The target is a protein containing an N-acetyltransferase domain. Its binding site is a mostly helical surface bordered by loops, where acidic and basic side chains surround a small hydrophobic patch. The binder is a nanobody, and each chain is numbered sequentially, without an antibody numbering scheme.

Target sequence: MFIIRPIENRDIDTVVELWEICNITRPWNHPETDIFRKMNQKDDLFLVAEKDSRVIASIMGGYDGHRGWIHYLAVQPEYQRLGIATALMQNIEKRLIAIGCPKVQLMVRPENTSVIQFYEELDFEEIESVCLGKRLIQD

Starting nanobody: QVQLQESGGGLVQPGGSLRLSCAASGTTISTNNMGWYRQAPGKERELVASITSSGIKIYAESVEGRFTISRDNVKNTLYLQMNSLKPEDTAMYYCRDFTTRSWGQGTQVTVSS

This is the structural model for those sequences.
């Protein structure tokens, strides 16, 4: 049995370790600052899954006033395929609905076909768009 | 071995200022992500300010506008300038090097009316 709750200050180091184990951060990233910046929004959309007083999964949700966004969905490898990612997605979608968010989006690299299939089973569909980025602050 | 040594704490009246220092050895803080945590009596330790290797600064809402994190790469020292201090700022303050996962021993700040 696990519980889903917003991230707390005590979780920062553990979430960074989770992201490293899941290979979603690089040595040049600033994961603690990314976490701190998101926690300061105080929107209760950055969630962790906790089992036996241990953080085993995370999801970073956001709402920019137009769309919801999902980042950093990560599950400890030994806890994968047990419905934890689905439970996190369901929880974050409920929270986004509660604040009036009409649509949630995410980005997946095209070669990650199993990840794409996971989201398609949750009724996500491909959006025919080009994603363009621009770095505003060198870091 | 990485060592972080805080200094600059003390007793100050509300509205006063203090500057905390964290001298680092065994690491080069200019390439590291650094932060200041604090722990008030009976409360959990909380992150109050952070600075990335590229100089991006983030503050907790409770201290924004009053505290400034900075570093001197020549002296290899991290700073926290604390202005307009309030009794609720009373805490043990800790230097954190996120990159090396190192902690300092802490320096006490007491703001008494």
């Amino acid at each position: 049995m696990f519980i889903i709750r917003p991230i707390e200050n005590r979780d920062i180091d553990t979430v960074v370790e989770l992201w490293e184990i899941c290979n979603i951060t690089r040595p040049w990233n600033h994961p603690e600052t990314d976490i701190f910046r998101k926690m300061n929004q105080k929107d209760d959309l950055f969630l962790v899954a906790e089992k036996d007083s241990r953080v085993i999964a995370s999801i970073m949700g956001g709402y920019d006033g137009h769309r919801g966004w999902i980042h950093y969905l990560a599950v400890q490898p030994e806890y994968q395929r047990l419905g934890i990612a689905t439970a996190l997605m369901q929880n974050i979608e409920k929270r986004l609905i509660a604040i009036g968010c009409p649509k949630v989006q995410l980005m997946v690299r095209p070669e990650n076909t199993s990840v794409i299939q996971f989201y398609e089973e949750l009724d996500f569909e491909e959006i025919e768009s080009v994603c363009l980025g621009k770095r505003l602050i060198q870091d | 071995q990485v060592q972080l040594q805080e200094s600059g704490g003390g007793l100050v009246q509300p509205g006063g200022s203090l500057r905390l220092s964290c001298a680092a050895s065994g690491t080069t803080i200019s390439t590291n992500n650094m932060g200041w945590y604090r722990q008030a009596p009976g409360k959990e330790r909380e992150l109050v300010a952070s600075i990335t290797s590229s100089g991006i600064k983030i503050y907790a809402e409770s201290v924004e506008g009053r505290f400034t994190i900075s570093r001197d790469n020549v002296k290899n020292t991290l700073y926290l300038q604390m202005n307009s201090l309030k009794p609720e700022d009373t805490a043990m303050y800790y230097c954190r090097d996120f990159t090396t996962r190192s902690w300092g021993q802490g320096t006490q700040v007491t703001v008494s009316s």

All structures and binding effects here come from computation, not from measurement. Each round makes substitutions in the reference, the best binder so far, and compares the result with it.

At the start, the binder's framework residue L47 rests on the target's I12 and F36 and hydrogen-bonds to its N9 through the backbone. CDR2 lies along the target helix bearing T33, F36 and R37, while CDR3 meets the target's acidic D13, E20 and E32.

Round 1 combines T52→F in CDR2 with F98→L in CDR3, and predicted binding is much weaker. In the reference, the binder's T52 sits against the target's H30 and T33, and its F98 against the target's E32. The variant has no reliable modelled placement. Crowding at 52 or loss of the ring at 98 could be responsible.

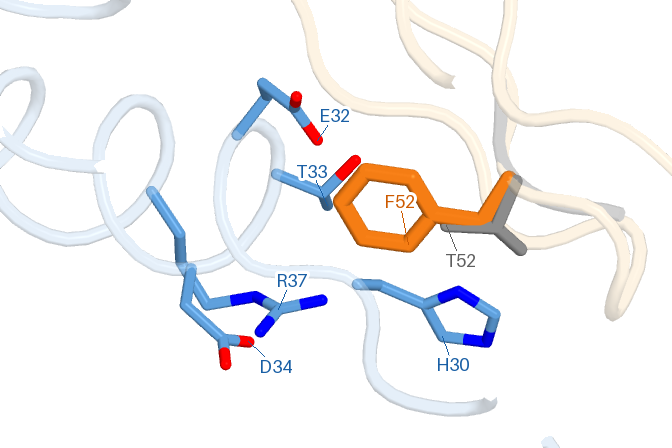
T52→F overlaid on the reference pose near target H30, T33 and R37, with the old side chain gray, the new one orange and target residues blue. Only one of the repeated predictions is pictured each time, with dashes for its possible hydrogen bonds; some don't hold up in repeat predictions, and the text doesn't count them.

Round 2 pairs S53→Y in CDR2 with F98→A. Predicted affinity is far lower. The binder's S53 only grazes the target's H30, so tyrosine adds bulk at the edge of the site, while alanine removes the ring lying on target E32. No dependable complex emerges to show which matters more.

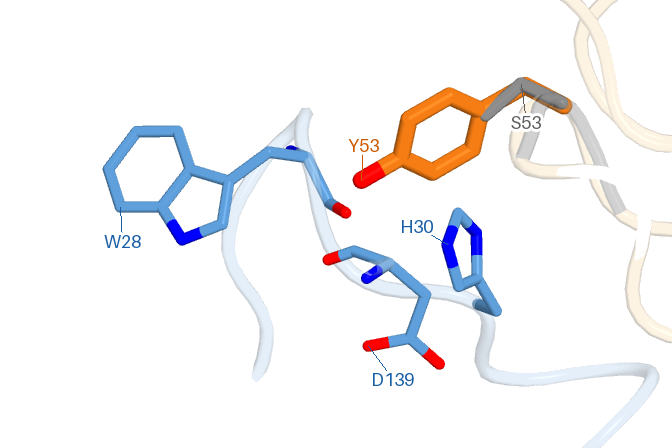
S53→Y overlaid on the reference pose beside target W28, H30 and D139.

In round 3, T52→S and F98→Y are predicted to be very damaging. Both look conservative: one removes a methyl group near the target's H30 and T33, and the other adds a hydroxyl to the ring by its E32. Yet the binding arrangement becomes uncertain, and the old contacts do not explain so large a loss.

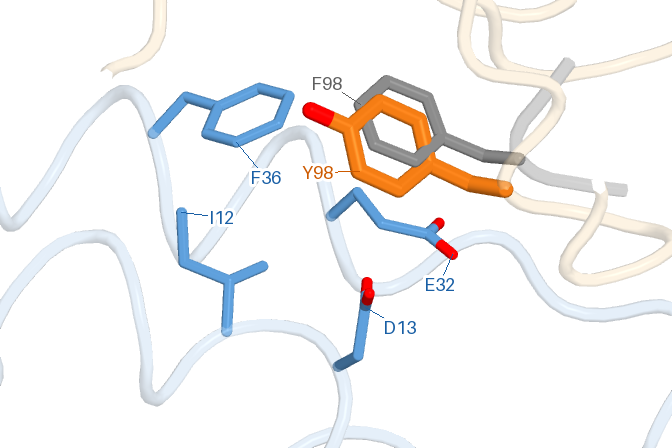
F98→Y with target I12, D13, E32 and F36.

Round 4 takes T52→S with R101→I in CDR3, and the variant is predicted to bind much more weakly. It finds no convincing position on the target. Isoleucine cannot replace the salt bridge from the binder's R101 to the target's E20, although T52→S, shared with the previous round, is also a suspect.

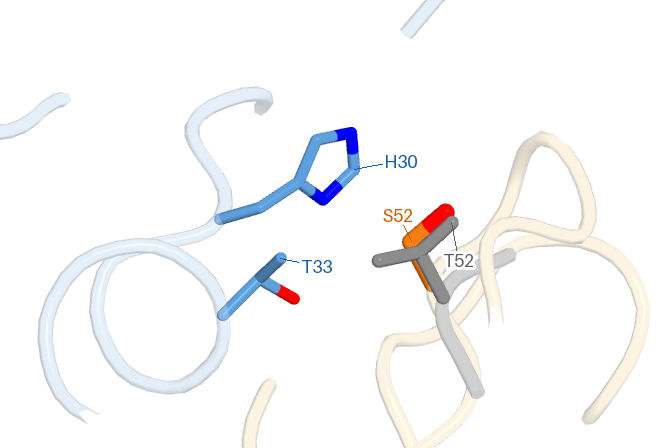
T52→S beside target H30 and T33.

Round 5 tries S50→I in CDR2 and R101→K. Predicted affinity is about unchanged, so the reference stays. Lysine keeps the salt bridge to the target's E20, suggesting that either positive side chain can serve. The binder's S50 scarcely reaches the target's T33 and F36, whereas isoleucine presses on both and on E32. The binder's N33 also gains a hydrogen bond to target E32, while its T52 loses touch with target T33. More contact does not necessarily improve a prediction.

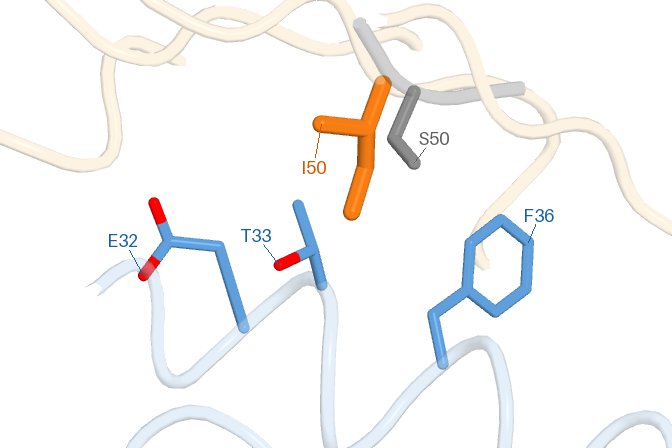
S50→I among target E32, T33 and F36.

Round 6 brings I58→E in CDR2 and T99→N in CDR3. Predicted binding is stronger, and both are carried forward. Like isoleucine, the binder's E58 lies against the target's T33, F36 and R37, but its carboxylate adds a salt bridge to R37 and a hydrogen bond to target N40. Position 99 has no steady contact before or after, making glutamate the likelier contributor, though it is not tested alone.

Elsewhere, the binder's framework Y37 gains a hydrogen bond to target D13, and its E44 is no longer close to the like-charged target E8. The binder gives up N33's hydrogen bond to target H30 and S54's contact with target D139.

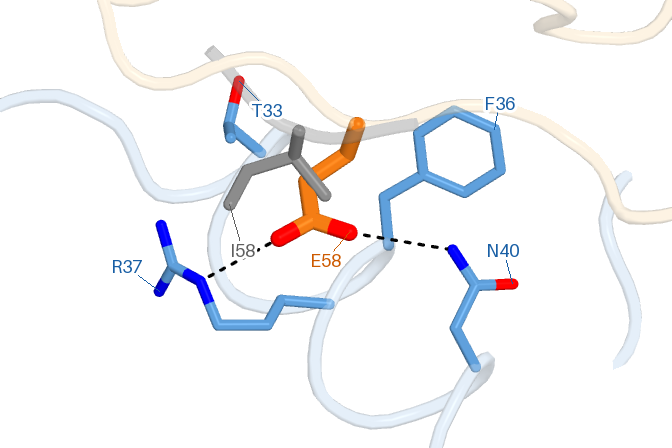
I58→E with target T33, F36, R37 and N40.

Round 7 introduces N33→D in CDR1 and S53→R. The variant is predicted to bind more tightly and becomes the reference. The binder's N33 leans on the target's H30 and hydrogen-bonds to the backbone of its N29. Aspartate instead hydrogen-bonds to target H30 and T33 and rests against the latter, plausibly because a carboxylate is a good acceptor for histidine and threonine. Position 53 merely shifts from brushing target D139 to brushing H30, so the contacts point toward the aspartate without proving its role.

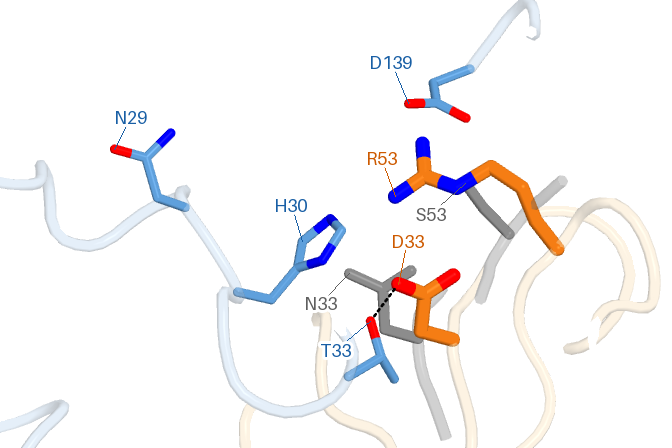
N33→D and S53→R with target N29, H30, T33 and D139.

Round 8 tests S54→G in CDR2 with R101→Y, a pair that is far inferior by the score. The binder's S54 hardly meets the target's I137, but its R101 now holds both the salt bridge to target E20 and a hydrogen bond to the backbone of target P27. Tyrosine lacks the charge, and glycine may loosen the loop. The resulting complex is too uncertain to interpret.

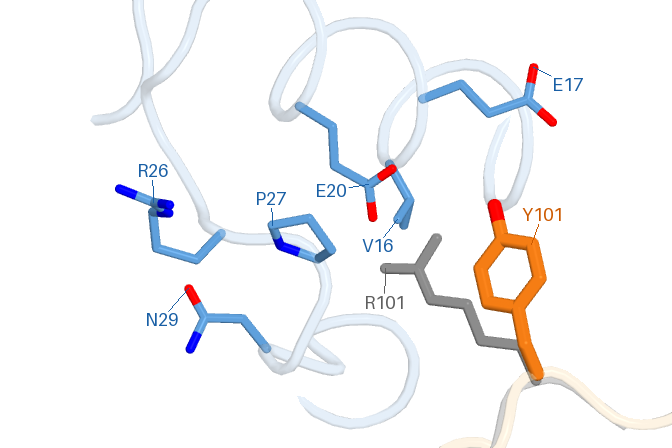
R101→Y overlaid on the reference pose near target E20, R26 and P27.

With R53→V and R101→M in round 9, predicted affinity is again much lower, and no trustworthy pose remains. The binder's R53 has only a glancing contact with target H30 to lose. Methionine at 101 is long and flexible like arginine, but cannot pair with target E20 or donate a side-chain hydrogen bond to P27, so length alone seems insufficient.

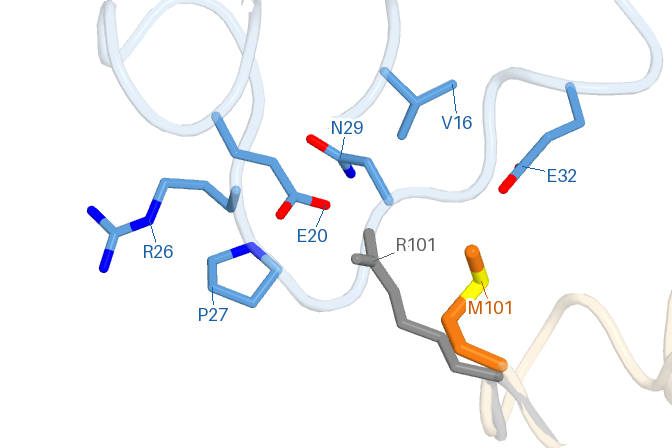
R101→M overlaid on the reference pose near target E20, P27 and N29.

Round 10 makes T52→D and R53→K, which together are predicted to be advantageous and enter the reference. Binder position 52 trades its packing on target T33 for a salt bridge with target R37. Lysine at 53 hydrogen-bonds to the backbone of target Q138, where arginine only skimmed H30. The binder's A60 loses contact with target F36. Both new side chains find polar partners, so either may contribute.

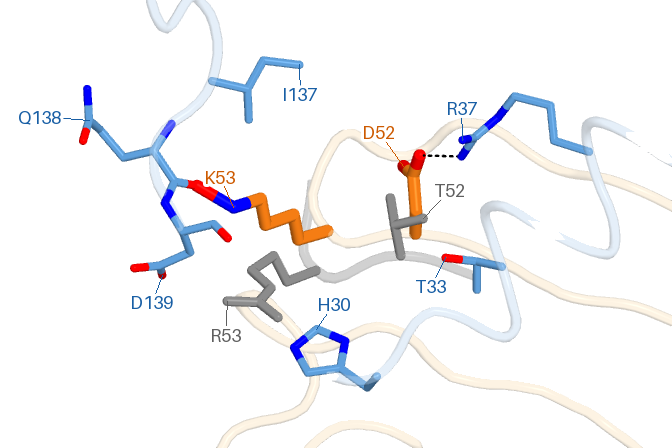
T52→D and R53→K with target H30, T33, R37 and Q138.

Round 11 applies D52→K and the reversion N99→T, and predicted binding is far weaker. The lysine makes a salt bridge with target D34, hydrogen-bonds to T33 and touches D139. However, it brings positive charge close to target R37, aspartate's former partner. Binder position 99 now touches target H30 with either side chain, so the charge reversal is the likelier cause. Gains elsewhere, including a salt bridge from the binder's R96 to target E32, do not compensate.

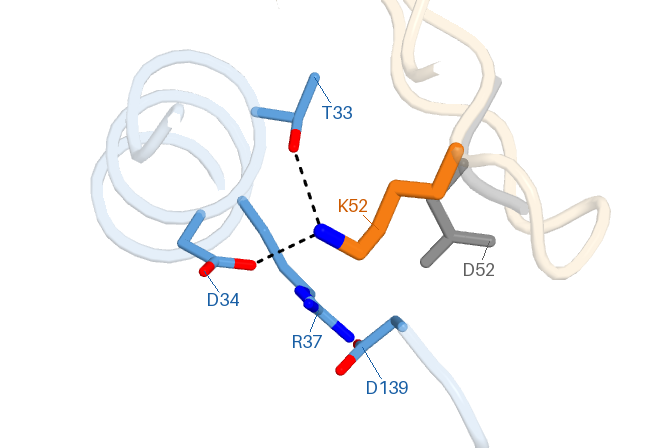
D52→K among target T33, D34, R37 and D139.

Round 12 joins I56→M in CDR2 to F98→H. The pair is predicted to be severely damaging. Either residue at binder position 56 makes only slight contact with target R37. The binder's F98 covers target E32 and T33, while the smaller, more polar histidine keeps only E32. The binder also loses hydrogen bonds from its D33 to target T33 and from its Y37 to target D13, although its R96 gains a salt bridge to D13. The phenyl ring may help seat its neighbours.

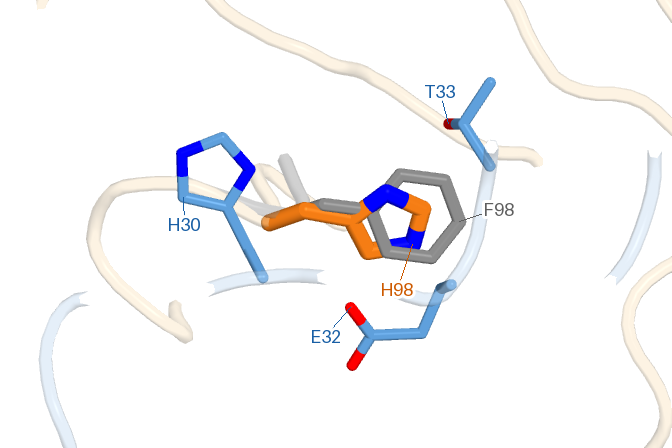
F98→H with target H30, E32 and T33.

For round 13, the substitutions are E58→M and F98→S, and the variant is predicted to bind far more weakly. In the reference, the binder's E58 lies on target F36 and R37 and hydrogen-bonds to N40. Methionine might keep the packing but is a poor acceptor, and serine is too small to cover target E32 and T33. Without a credible pose, these losses cannot be separated.

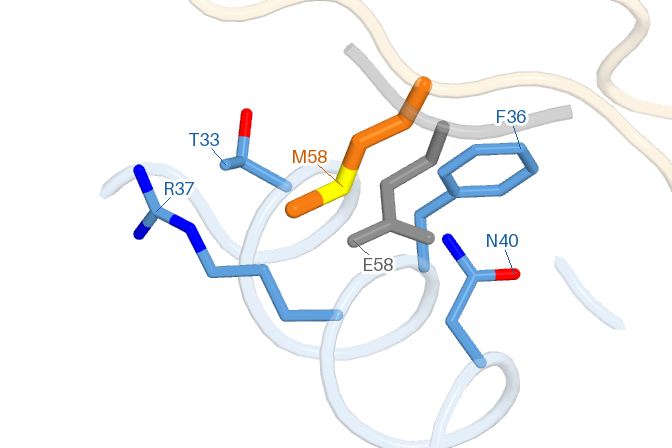
E58→M beside target T33, F36, R37 and N40.

Round 14 combines E58→K with R101→I. Predicted affinity is much lower, and the binder's placement is unresolved. Lysine would put positive charge beside the target's R37 and give up the acceptor for its N40, while isoleucine removes the links to target E20 and P27. Either could account for the result.

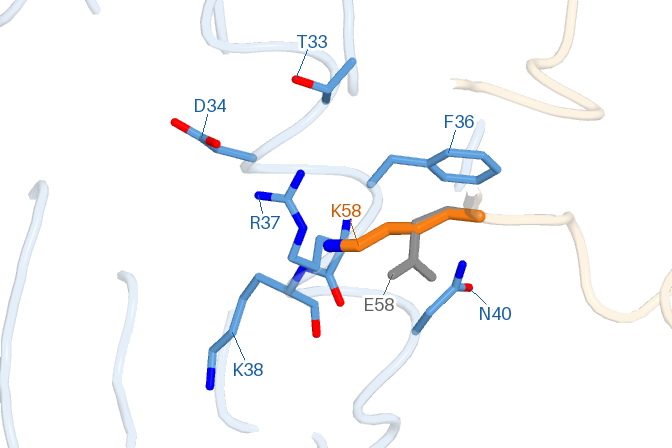
E58→K overlaid on the reference pose near target R37, K38 and N40.

Round 15, with D52→E and F98→D, is greatly inferior by the score. No well-defined complex is obtained. Glutamate keeps the charge that pairs with target R37, though its extra length may alter the geometry. Aspartate at binder position 98 would replace a ring with a negative charge beside target E32, which seems the more disruptive change.

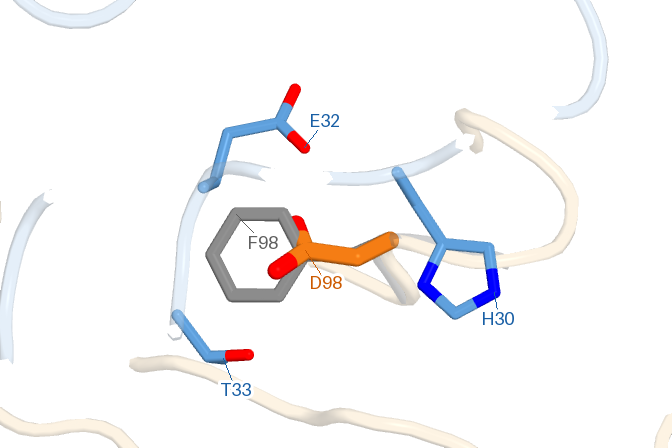
F98→D overlaid on the reference pose near target H30, E32 and T33.

In round 16, D52→P and K53→S make predicted binding much weaker. Proline cannot form the salt bridge to target R37 and may distort CDR2, and serine is probably too short to reach the backbone of target Q138. These are inferences from the reference, since the variant has no dependable pose.

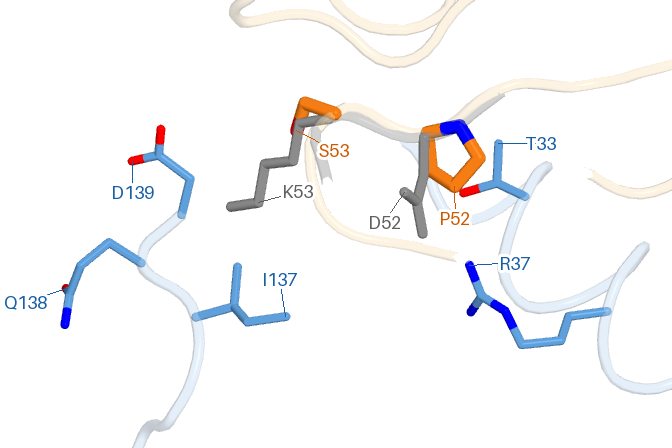
D52→P and K53→S overlaid on the reference pose near target R37 and Q138.

Round 17 pairs Y59→G in CDR2 with R96→W in CDR3, and the effect is predicted to be very damaging. The binder's Y59 bonds to target N40 through its backbone, and its R96 now only grazes target E32, so the side-chain contacts explain little. The variant cannot be placed reliably, perhaps because glycine loosens the backbone or tryptophan crowds the interface.

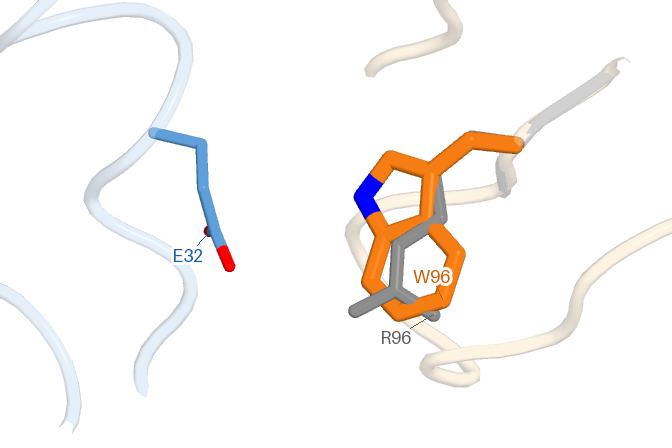
R96→W overlaid on the reference pose beside target E32.

Round 18 tries S50→A and Y59→R. They are predicted to be tolerated, with no clear gain, and are not kept. Alanine rests on target F36 as serine does. Arginine preserves the hydrogen bond to target N40, as expected for a bond made by the backbone. The binder's S54 also picks up contact with target I137.

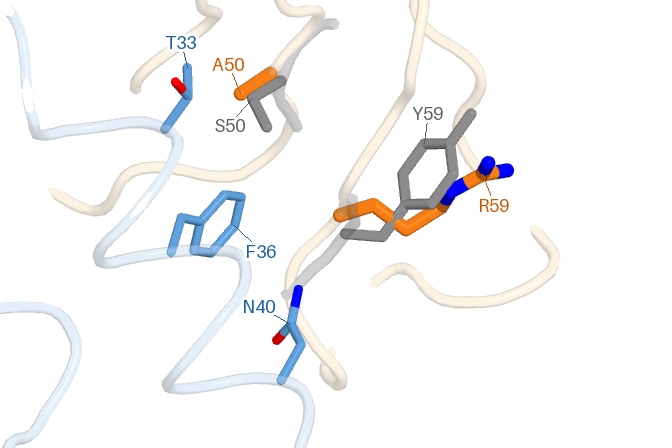
S50→A and Y59→R with target T33, F36 and N40.

The best design overall is the reference from round 10, carrying N33→D, T52→D, S53→K, I58→E and T99→N. Its predicted binding is far stronger than that of the starting nanobody, and its interface is modelled with confidence.

Final nanobody: QVQLQESGGGLVQPGGSLRLSCAASGTTISTNDMGWYRQAPGKERELVASIDKSGIKEYAESVEGRFTISRDNVKNTLYLQMNSLKPEDTAMYYCRDFNTRSWGQGTQVTVSS

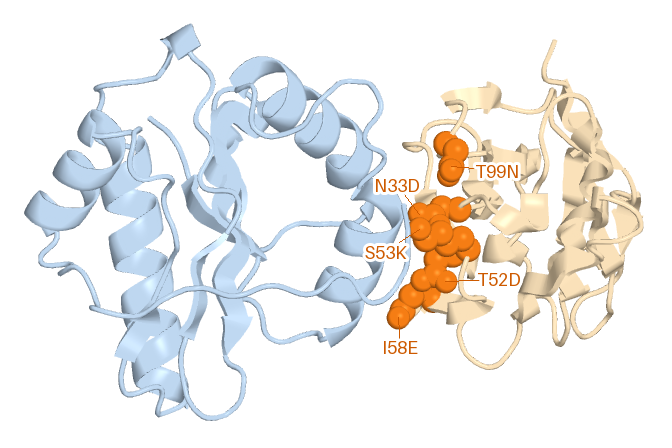
The whole final complex, with the target pale blue, the binder pale orange and side chains that differ from the start as orange spheres.

The predictions favor a binder that complements this target's charges locally, though paired substitutions leave each individual contribution an inference. Facing the target's H30, T33, R37 and N40, they favor acidic side chains: aspartate at binder positions 33 and 52, and glutamate at 58. Position 101 appears to need arginine or lysine for target E20, and lysine at 53 suits the backbone of target Q138. Phenylalanine is favored at 98, over target E32 and T33, since every variant replacing it fares much worse.

The binder's framework supports these contacts, with L47 on target I12 and F36 and Y37 bonded to target D13, although neither is varied. There is more freedom at binder position 50, which accepts serine, alanine or isoleucine, and at 59, which accepts tyrosine or arginine. The predictions argue against positive charge at 52 or 58, an uncharged residue at 101, and any of the tested replacements for the phenyl ring at 98.